The target was a transcriptional regulator of the ArsR family from Nitrolancea hollandica.

Target sequence: MLADPLRMELIHQLSTESRTMRELVEATGQPPTRIRKHLSVLRQSGLVLMAQRDSETCYTLASPRVRDAYTVVRDLLLDRLTRYGALASVEEAADII

Starting binder sequence: HYIMRIINEKIEEVAEFARENATIEGYGEILEMIEEVLDLSIEGREEGLGVSFSDLINVAERLFLIAVFVLNAIEAEEAEEAEKENN

Folding the sequences together gives this model.
Amino acid sequence: MLADPLRMELIHQLSTESRTMRELVEATGQPPTRIRKHLSVLRQSGLVLMAQRDSETCYTLASPRVRDAYTVVRDLLLDRLTRYGALASVEEAADII
Amino acid sequence: HYIMRIINEKIEEVAEFARENATIEGYGEILEMIEEVLDLSIEGREEGLGVSFSDLINVAERLFLIAVFVLNAIEAEEAEEAEKENN
Repeated sequence: MLADPLRMELIHQLSTESRTMRELVEATGQPPTRIRKHLSVLRQSGLVLMAQRDSETCYTLASPRVRDAYTVVRDLLLDRLTRYGALASVEEAADII
Repeated sequence: HYIMRIINEKIEEVAEFARENATIEGYGEILEMIEEVLDLSIEGREEGLGVSFSDLINVAERLFLIAVFVLNAIEAEEAEEAEKENN
């Protein structure tokens, strides 16, 4: 089965700061059950950790290296998509992701 | 599609190379291999060769996992070298 885009979107949302389930629901527009399923996969893979923030559970990327790996791949992908689009803006290419 | 089979084989080649070469010195070559797979995948999509958007995201996720593995291995190597300097 091909990867669900939600997993990469969750990595994206967590790349800037830690987030609660509520914040992830708001950012992705996805139901908590779907988000929780993919977070479970990401946690089992060692990519995401649960932590406490002001007595509330939140999620964060496991390390700066996970964020760096995401940034490298995202930047390469966007750069190549922009080149192939010729006239497409960086903003337009980013919407594809 | 046939192009996705080639792409999948190349991803496995990157992973295999990374397992043996996830070092500070090997990092640059691993990045070049990752870039080549992304280029092929995007070309396959833009040229209508059977690479869907979902396929492209799957490729990106798999390459991301390889990059995570490589960066973790490099950090472990750096920590090991720091311990040798303290001995």

All structures and binding effects described here were predicted by computation, and none was measured.

## Variant 1: F64Y

The first mutation added a hydroxyl to binder F64, on helix 3, whose ring lay against I11, L47, V66, A69 and Y70 of the target. With F64Y, the binder ended up with far worse predicted binding than its parent, the starting design. The variant could not be placed reliably on the target, so its contacts were unknown. The site was largely nonpolar, and the hydroxyl may have lacked either room or a hydrogen-bond partner there.

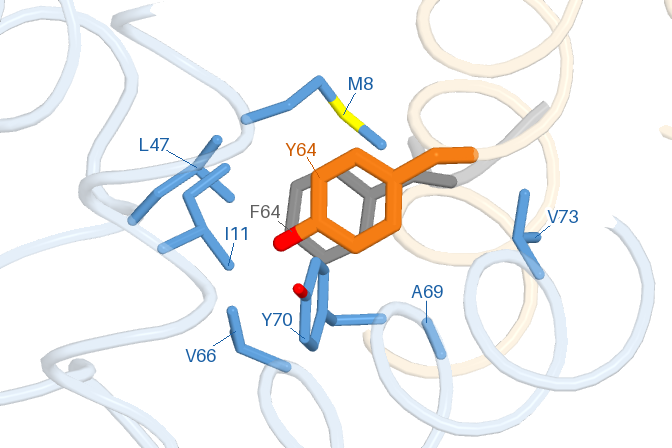
F64Y among target M8, I11, L47, V66, A69, Y70 and V73, with the old side chain in gray, the new one in orange and the target's residues in blue. Dashes in these pictures mark polar contacts in a single prediction; the discussion ignores those that don't recur across predictions.

## Variant 2: F53L

Binder F53, on helix 3, had no lasting contact with the target and was replaced by the smaller leucine. Benchmarked against the parent, the F53L variant ranked about equally for predicted binding. L53 reached target I96, as did binder I57, and binder E46 met target A86. These additions near the end of the target's chain apparently counted for little, and the mutation was not kept.

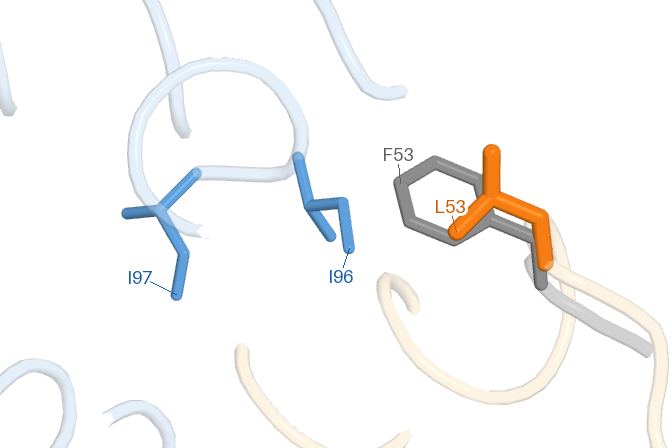
F53L with target I96 and I97.

## Variant 3: E35M

On helix 2, binder E35 rested against target L76 and R80 and formed a salt bridge with the arginine. The E35M variant's predicted affinity sank far below the parent's, and no dependable model of the complex emerged. Methionine can offer nonpolar contact to a leucine but cannot pair with a positive charge, so losing the carboxylate beside R80 was a plausible cause.

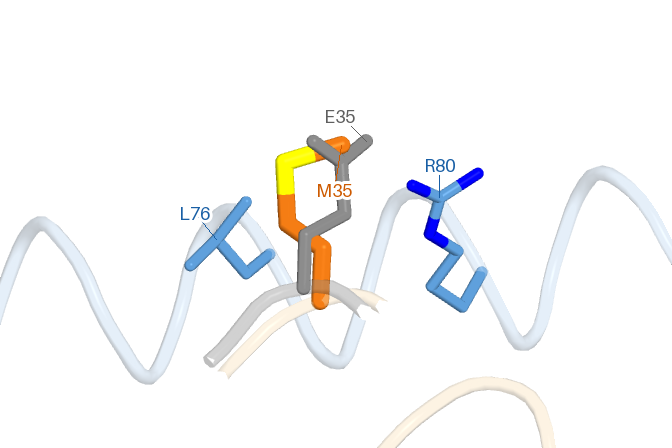
E35M with target L76 and R80.

## Variant 4: E43Y

The mutation E43Y put an aromatic ring on helix 2, where the binder's glutamate had leaned on target Y84. The prediction showed essentially no change in binding from the parent. Y43 touched the same tyrosine and found no other partner. This contact seemed indifferent to the choice between an acid and a ring, and E43 stayed.

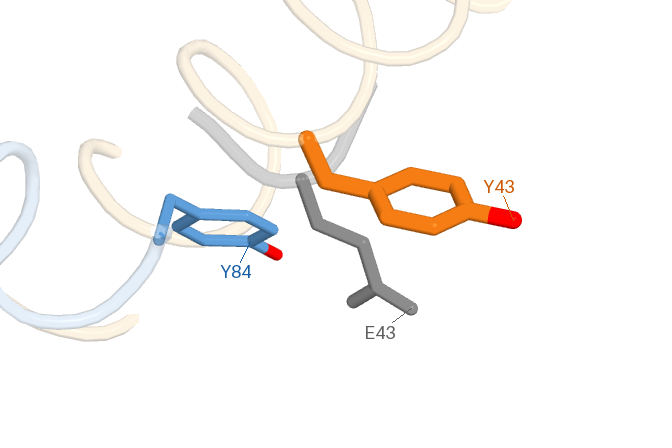
E43Y with target Y84.

## Variant 5: L31Q and F64M

Binder L31, on helix 2, only grazed target V72, while F64 sat in the nonpolar site around target I11 and Y70. With L31Q and F64M together, the binder was predicted to bind far worse than the parent. Its position on the target was uncertain. One mutation made a hydrophobic position polar and the other exchanged a rigid ring for a flexible chain, and this variant alone could not show which did the damage.

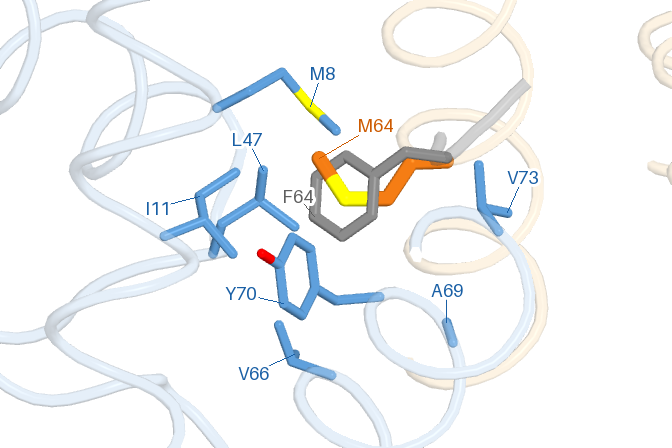
F64M among target M8, I11, L47, V66, A69, Y70 and V73.

## Variant 6: L31M and E47M

Two methionines were introduced on helix 2, replacing binder L31, which brushed target V72, and binder E47, which brushed target Y84. Against the parent, the double variant ranked far lower for predicted binding. M31 kept the faint touch on V72, whereas M47 had no consistent partner. Such small differences did not account for so large a loss, and neither mutation could be blamed individually.

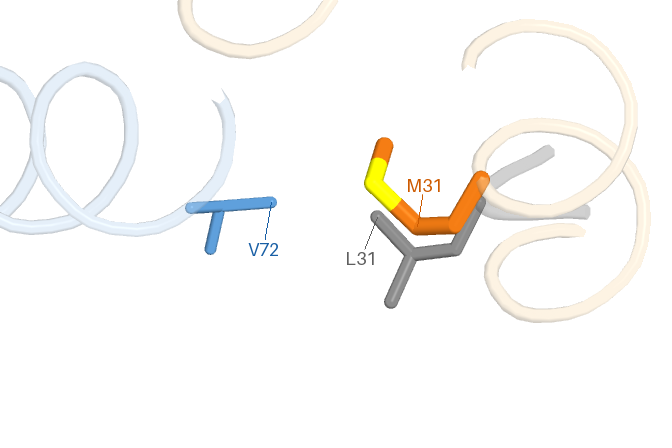
L31M with target V72.

## Variant 7: Y27A

Binder Y27, on helix 2, made only marginal contact with target V72 and was cut back to alanine. The variant's expected affinity fell far below the parent's, and the model gave no trustworthy arrangement of the two chains. The lost contact seemed too slight to explain this. The large ring may instead have supported the binder's own fold.

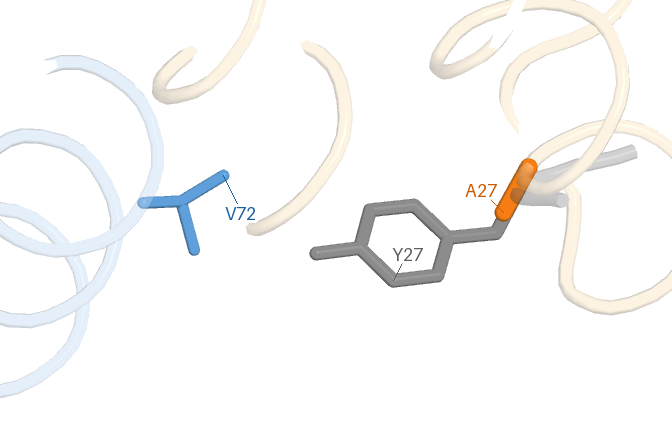
Y27A with target V72.

## Variant 8: F53K and S54V

Two neighbors on helix 3 changed together: binder F53, which had no stable target partner, and S54, which skimmed target A3. The pair F53K and S54V was a predicted improvement on the parent, and this variant became the new parent.

K53 came lightly against target D95, and V54 against target L2 and A3. A lysine near an aspartate may have added some attraction, and valine offered more nonpolar surface than serine to the start of the target's chain, but neither mutation was tested alone. Binder E46 also gained target A86, and binder I57 gained target I96. Both contacts had appeared with F53L to no benefit, so they were unlikely to be the whole explanation.

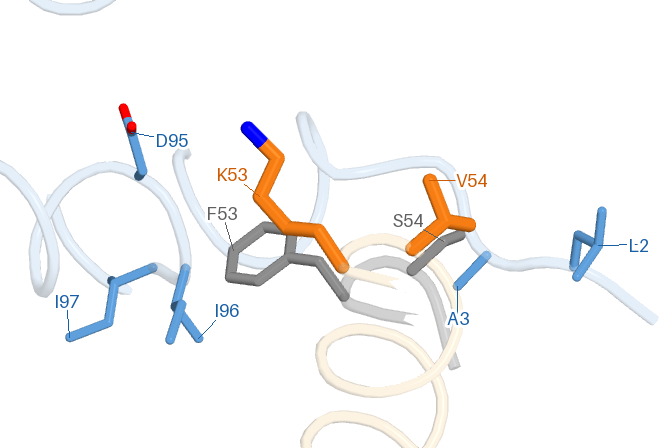
F53K and S54V with target L2, A3, D95, I96 and I97.

## Variant 9: E78L

Binder E78 lay late in helix 3, without a regular contact on the target. Given E78L, the binder ended up binding far worse in the prediction than its new parent. L78 found no partner either, while binder F64 lost its contact with target L47. The effect was presumably indirect, perhaps a small shift in how the helix sat, though the contacts did not show how the leucine would cause it.

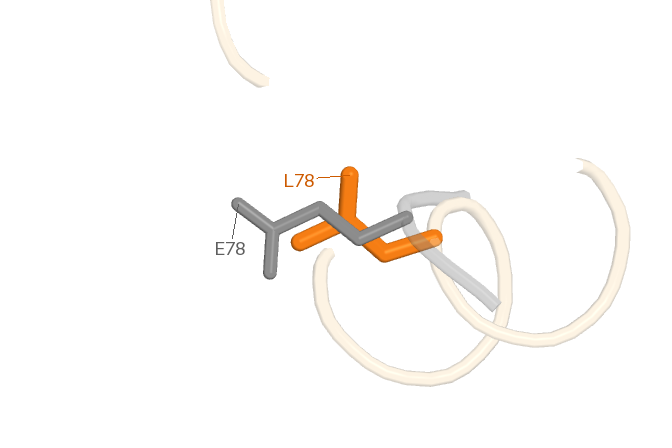
E78L, with no target residue close enough to be drawn.

## Variant 10: F69Y

The mutation F69Y added a hydroxyl to a helix 3 ring that did not consistently touch the target. Compared with the parent, the variant ranked far lower for predicted binding. Y69 also stayed clear of the target, and the contact between binder E46 and target A86 disappeared. That seemed too little to explain the drop. If the ring helped hold the binder's helices together, a polar group could have disturbed their fit.

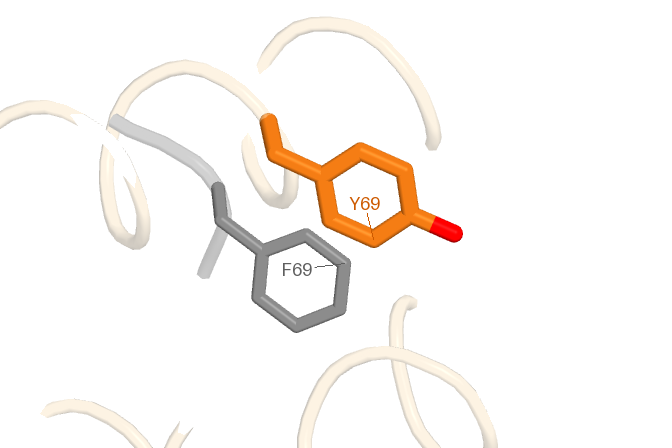
F69Y, with no target residue close enough to be drawn.

## Variant 11: A79K

Binder A79, toward the end of helix 3, had no persistent target contact and was changed to lysine. The A79K variant's computed affinity stayed about level with the parent's. K79 did not engage the target. Both residues suit a helix, and the added charge probably faced solvent. The mutation was not carried forward.

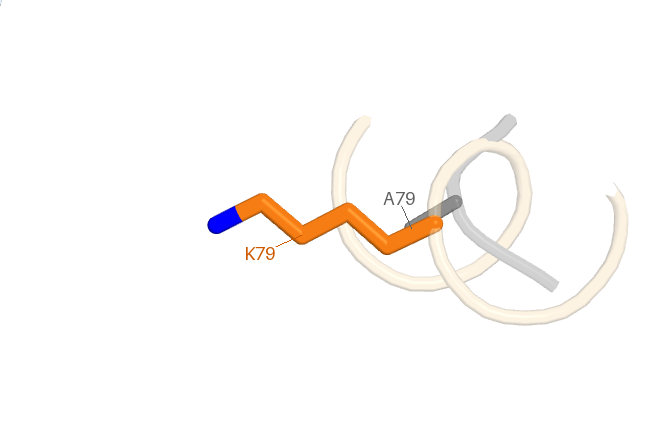
A79K, with no target residue close enough to be drawn.

## Variant 12: E61I and V68M

On helix 3, binder E61 formed a salt bridge with target R7 and lay against M8, while binder V68 fitted against target L47, V66 and A69. Together, E61I and V68M were a large predicted regression from the parent, with no reliable bound pose. Isoleucine could not pair with the arginine, and methionine may have been too long for the space that valine occupied. Either or both could have been responsible.

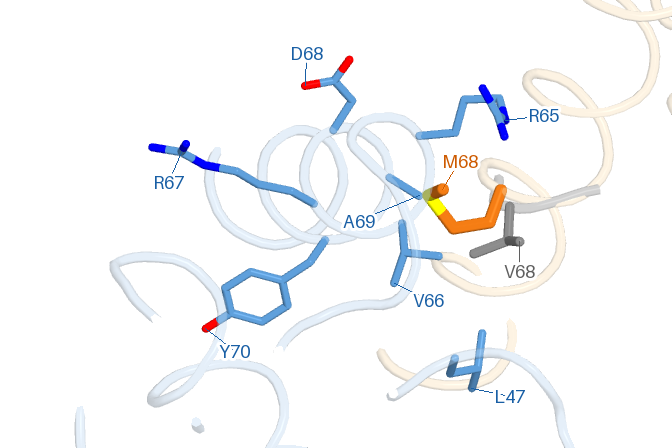
V68M, with the variant laid onto the parent's pose, among target L47, R65, V66, R67, D68, A69 and Y70.

## Variant 13: I24V

Binder I24, early in helix 2, made no sustained contact with the target. With I24V, which removed a single carbon, the binder was predicted to bind about as well as before. V24 likewise remained off the interface. The similar branched side chain presumably did the same job within the binder, and the parent was retained.

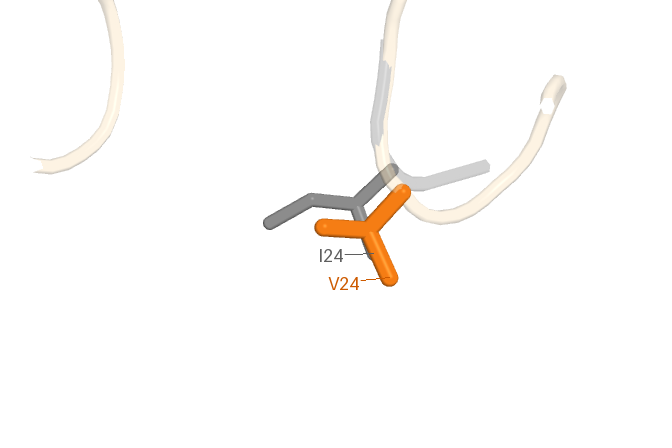
I24V, with no target residue close enough to be drawn.

## Variant 14: Y2P and E78L

This variant combined Y2P, at the start of helix 1, with E78L on helix 3. Neither original binder residue had a settled partner on the target. Set against the parent, the variant ranked far lower for predicted binding, and neither new residue made a lasting contact. E78L alone had already produced a large loss, so there was no need to invoke the proline, whose own effect remained unknown.

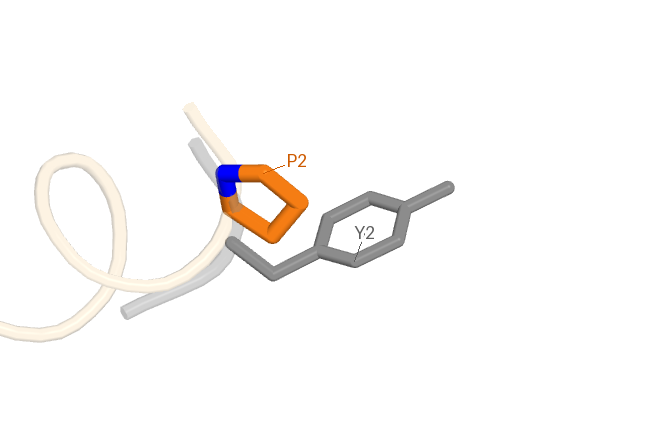
Y2P, with no target residue close enough to be drawn.

## Variant 15: F64M

Here F64M was made alone. In the parent, the binder's phenylalanine touched target M8, I11, L47, V66, A69 and Y70. The variant's predicted affinity dropped far below the parent's.

M64 kept M8, I11, A69 and Y70 and reached target V73, but gave up L47 and V66. Binder N72 also lost its hydrogen bond to target R65. A slender, flexible chain apparently could not span the site as the flat ring had. Taken with F64Y, this suggested that the site needed both the shape of a ring and a wholly nonpolar side chain. It also showed that F64M could have sufficed for the loss in variant 5.

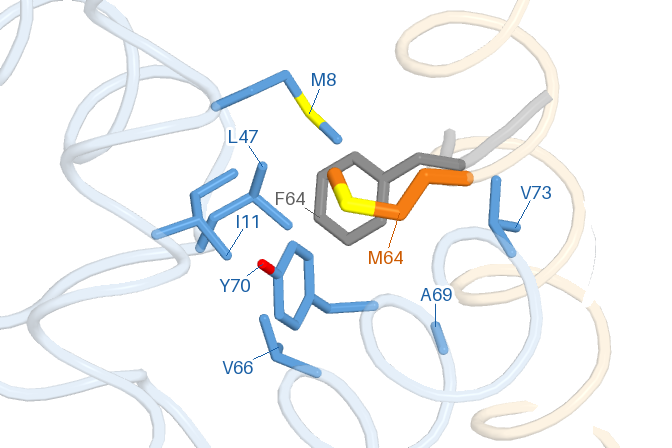
F64M on its own, among target M8, I11, L47, V66, A69, Y70 and V73.

## Variant 16: K53I and E61Q

Two charges were removed from helix 3: binder K53, which lightly touched target D95, and binder E61, which paired with target R7 and contacted M8. The prediction for K53I with E61Q was a steep decline in binding from the parent, and the complex could not be modelled with confidence. Glutamine keeps roughly the shape of glutamate without its charge, which pointed to the missing salt bridge, as E61I had. E61 was never mutated alone, however, and K53I may have contributed.

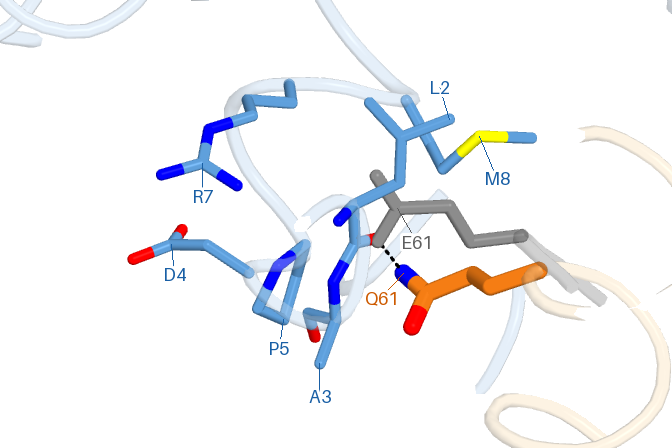
E61Q with target L2, A3, D4, P5, R7 and M8.

## Variant 17: I34M

Binder I34, on helix 2, only just reached target L76. With I34M, the binder ended up with better predicted binding than the parent, and the mutation was kept. M34 settled against L76, probably because its longer, unbranched chain closed a gap that isoleucine could not. Elsewhere, binder V54 gained contact with target P5, I57 with M8, and E61 with R7 beyond its salt bridge, suggesting that helix 3 also seated more closely.

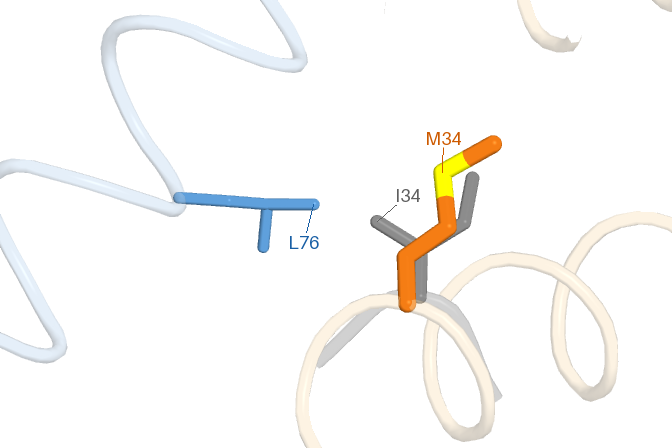
I34M with target L76.

## The resulting design

The best design carried I34M, F53K and S54V. Its predicted binding was far better than that of the starting design, and its interface was modelled with confidence.

Final binder sequence: HYIMRIINEKIEEVAEFARENATIEGYGEILEMMEEVLDLSIEGREEGLGVSKVDLINVAERLFLIAVFVLNAIEAEEAEEAEKENN

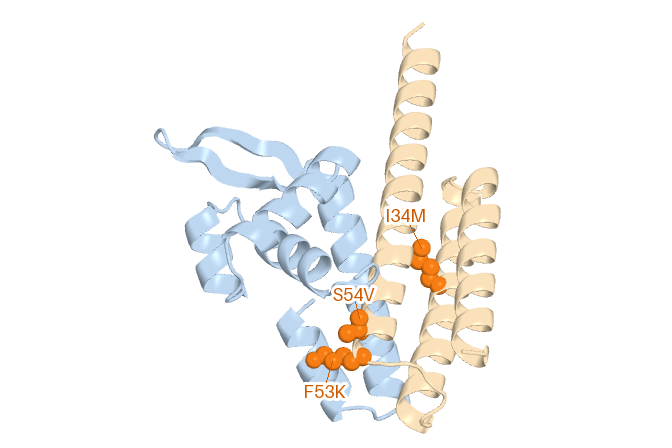
The whole final complex, with the target in pale blue, the binder in pale orange and the side chains that differ from the start as orange spheres.

The predictions favored a nonpolar strip on binder helix 3, centered on phenylalanine at position 64 against target M8, I11, L47, V66, A69 and Y70. Binder L56, I57, L63, A67, V68 and L71 extended it, and V54 met target P5. On helix 2, methionine was preferred to isoleucine at position 34, beside target L76, while L38 and I42 covered the stretch from target L76 to Y84.

Around this core, the modelled interface matched the target's arginines with acidic binder residues: E61 with R7, E75 with R65, and D39 with R80, which E35 also touched. Binder N72 and E47 added hydrogen bonds to target R65 and Y84, respectively. Lysine at position 53 was favored in combination with V54.

The predictions argued against tyrosine or methionine at position 64, against replacing E35 with methionine and, less certainly, against removing the charge of E61. Binder positions 24, 43 and 79 tolerated the substitutions tried without gaining from them. Having little or no target contact did not make a position safe to change, since Y27A, F69Y and E78L each brought a large predicted loss of binding.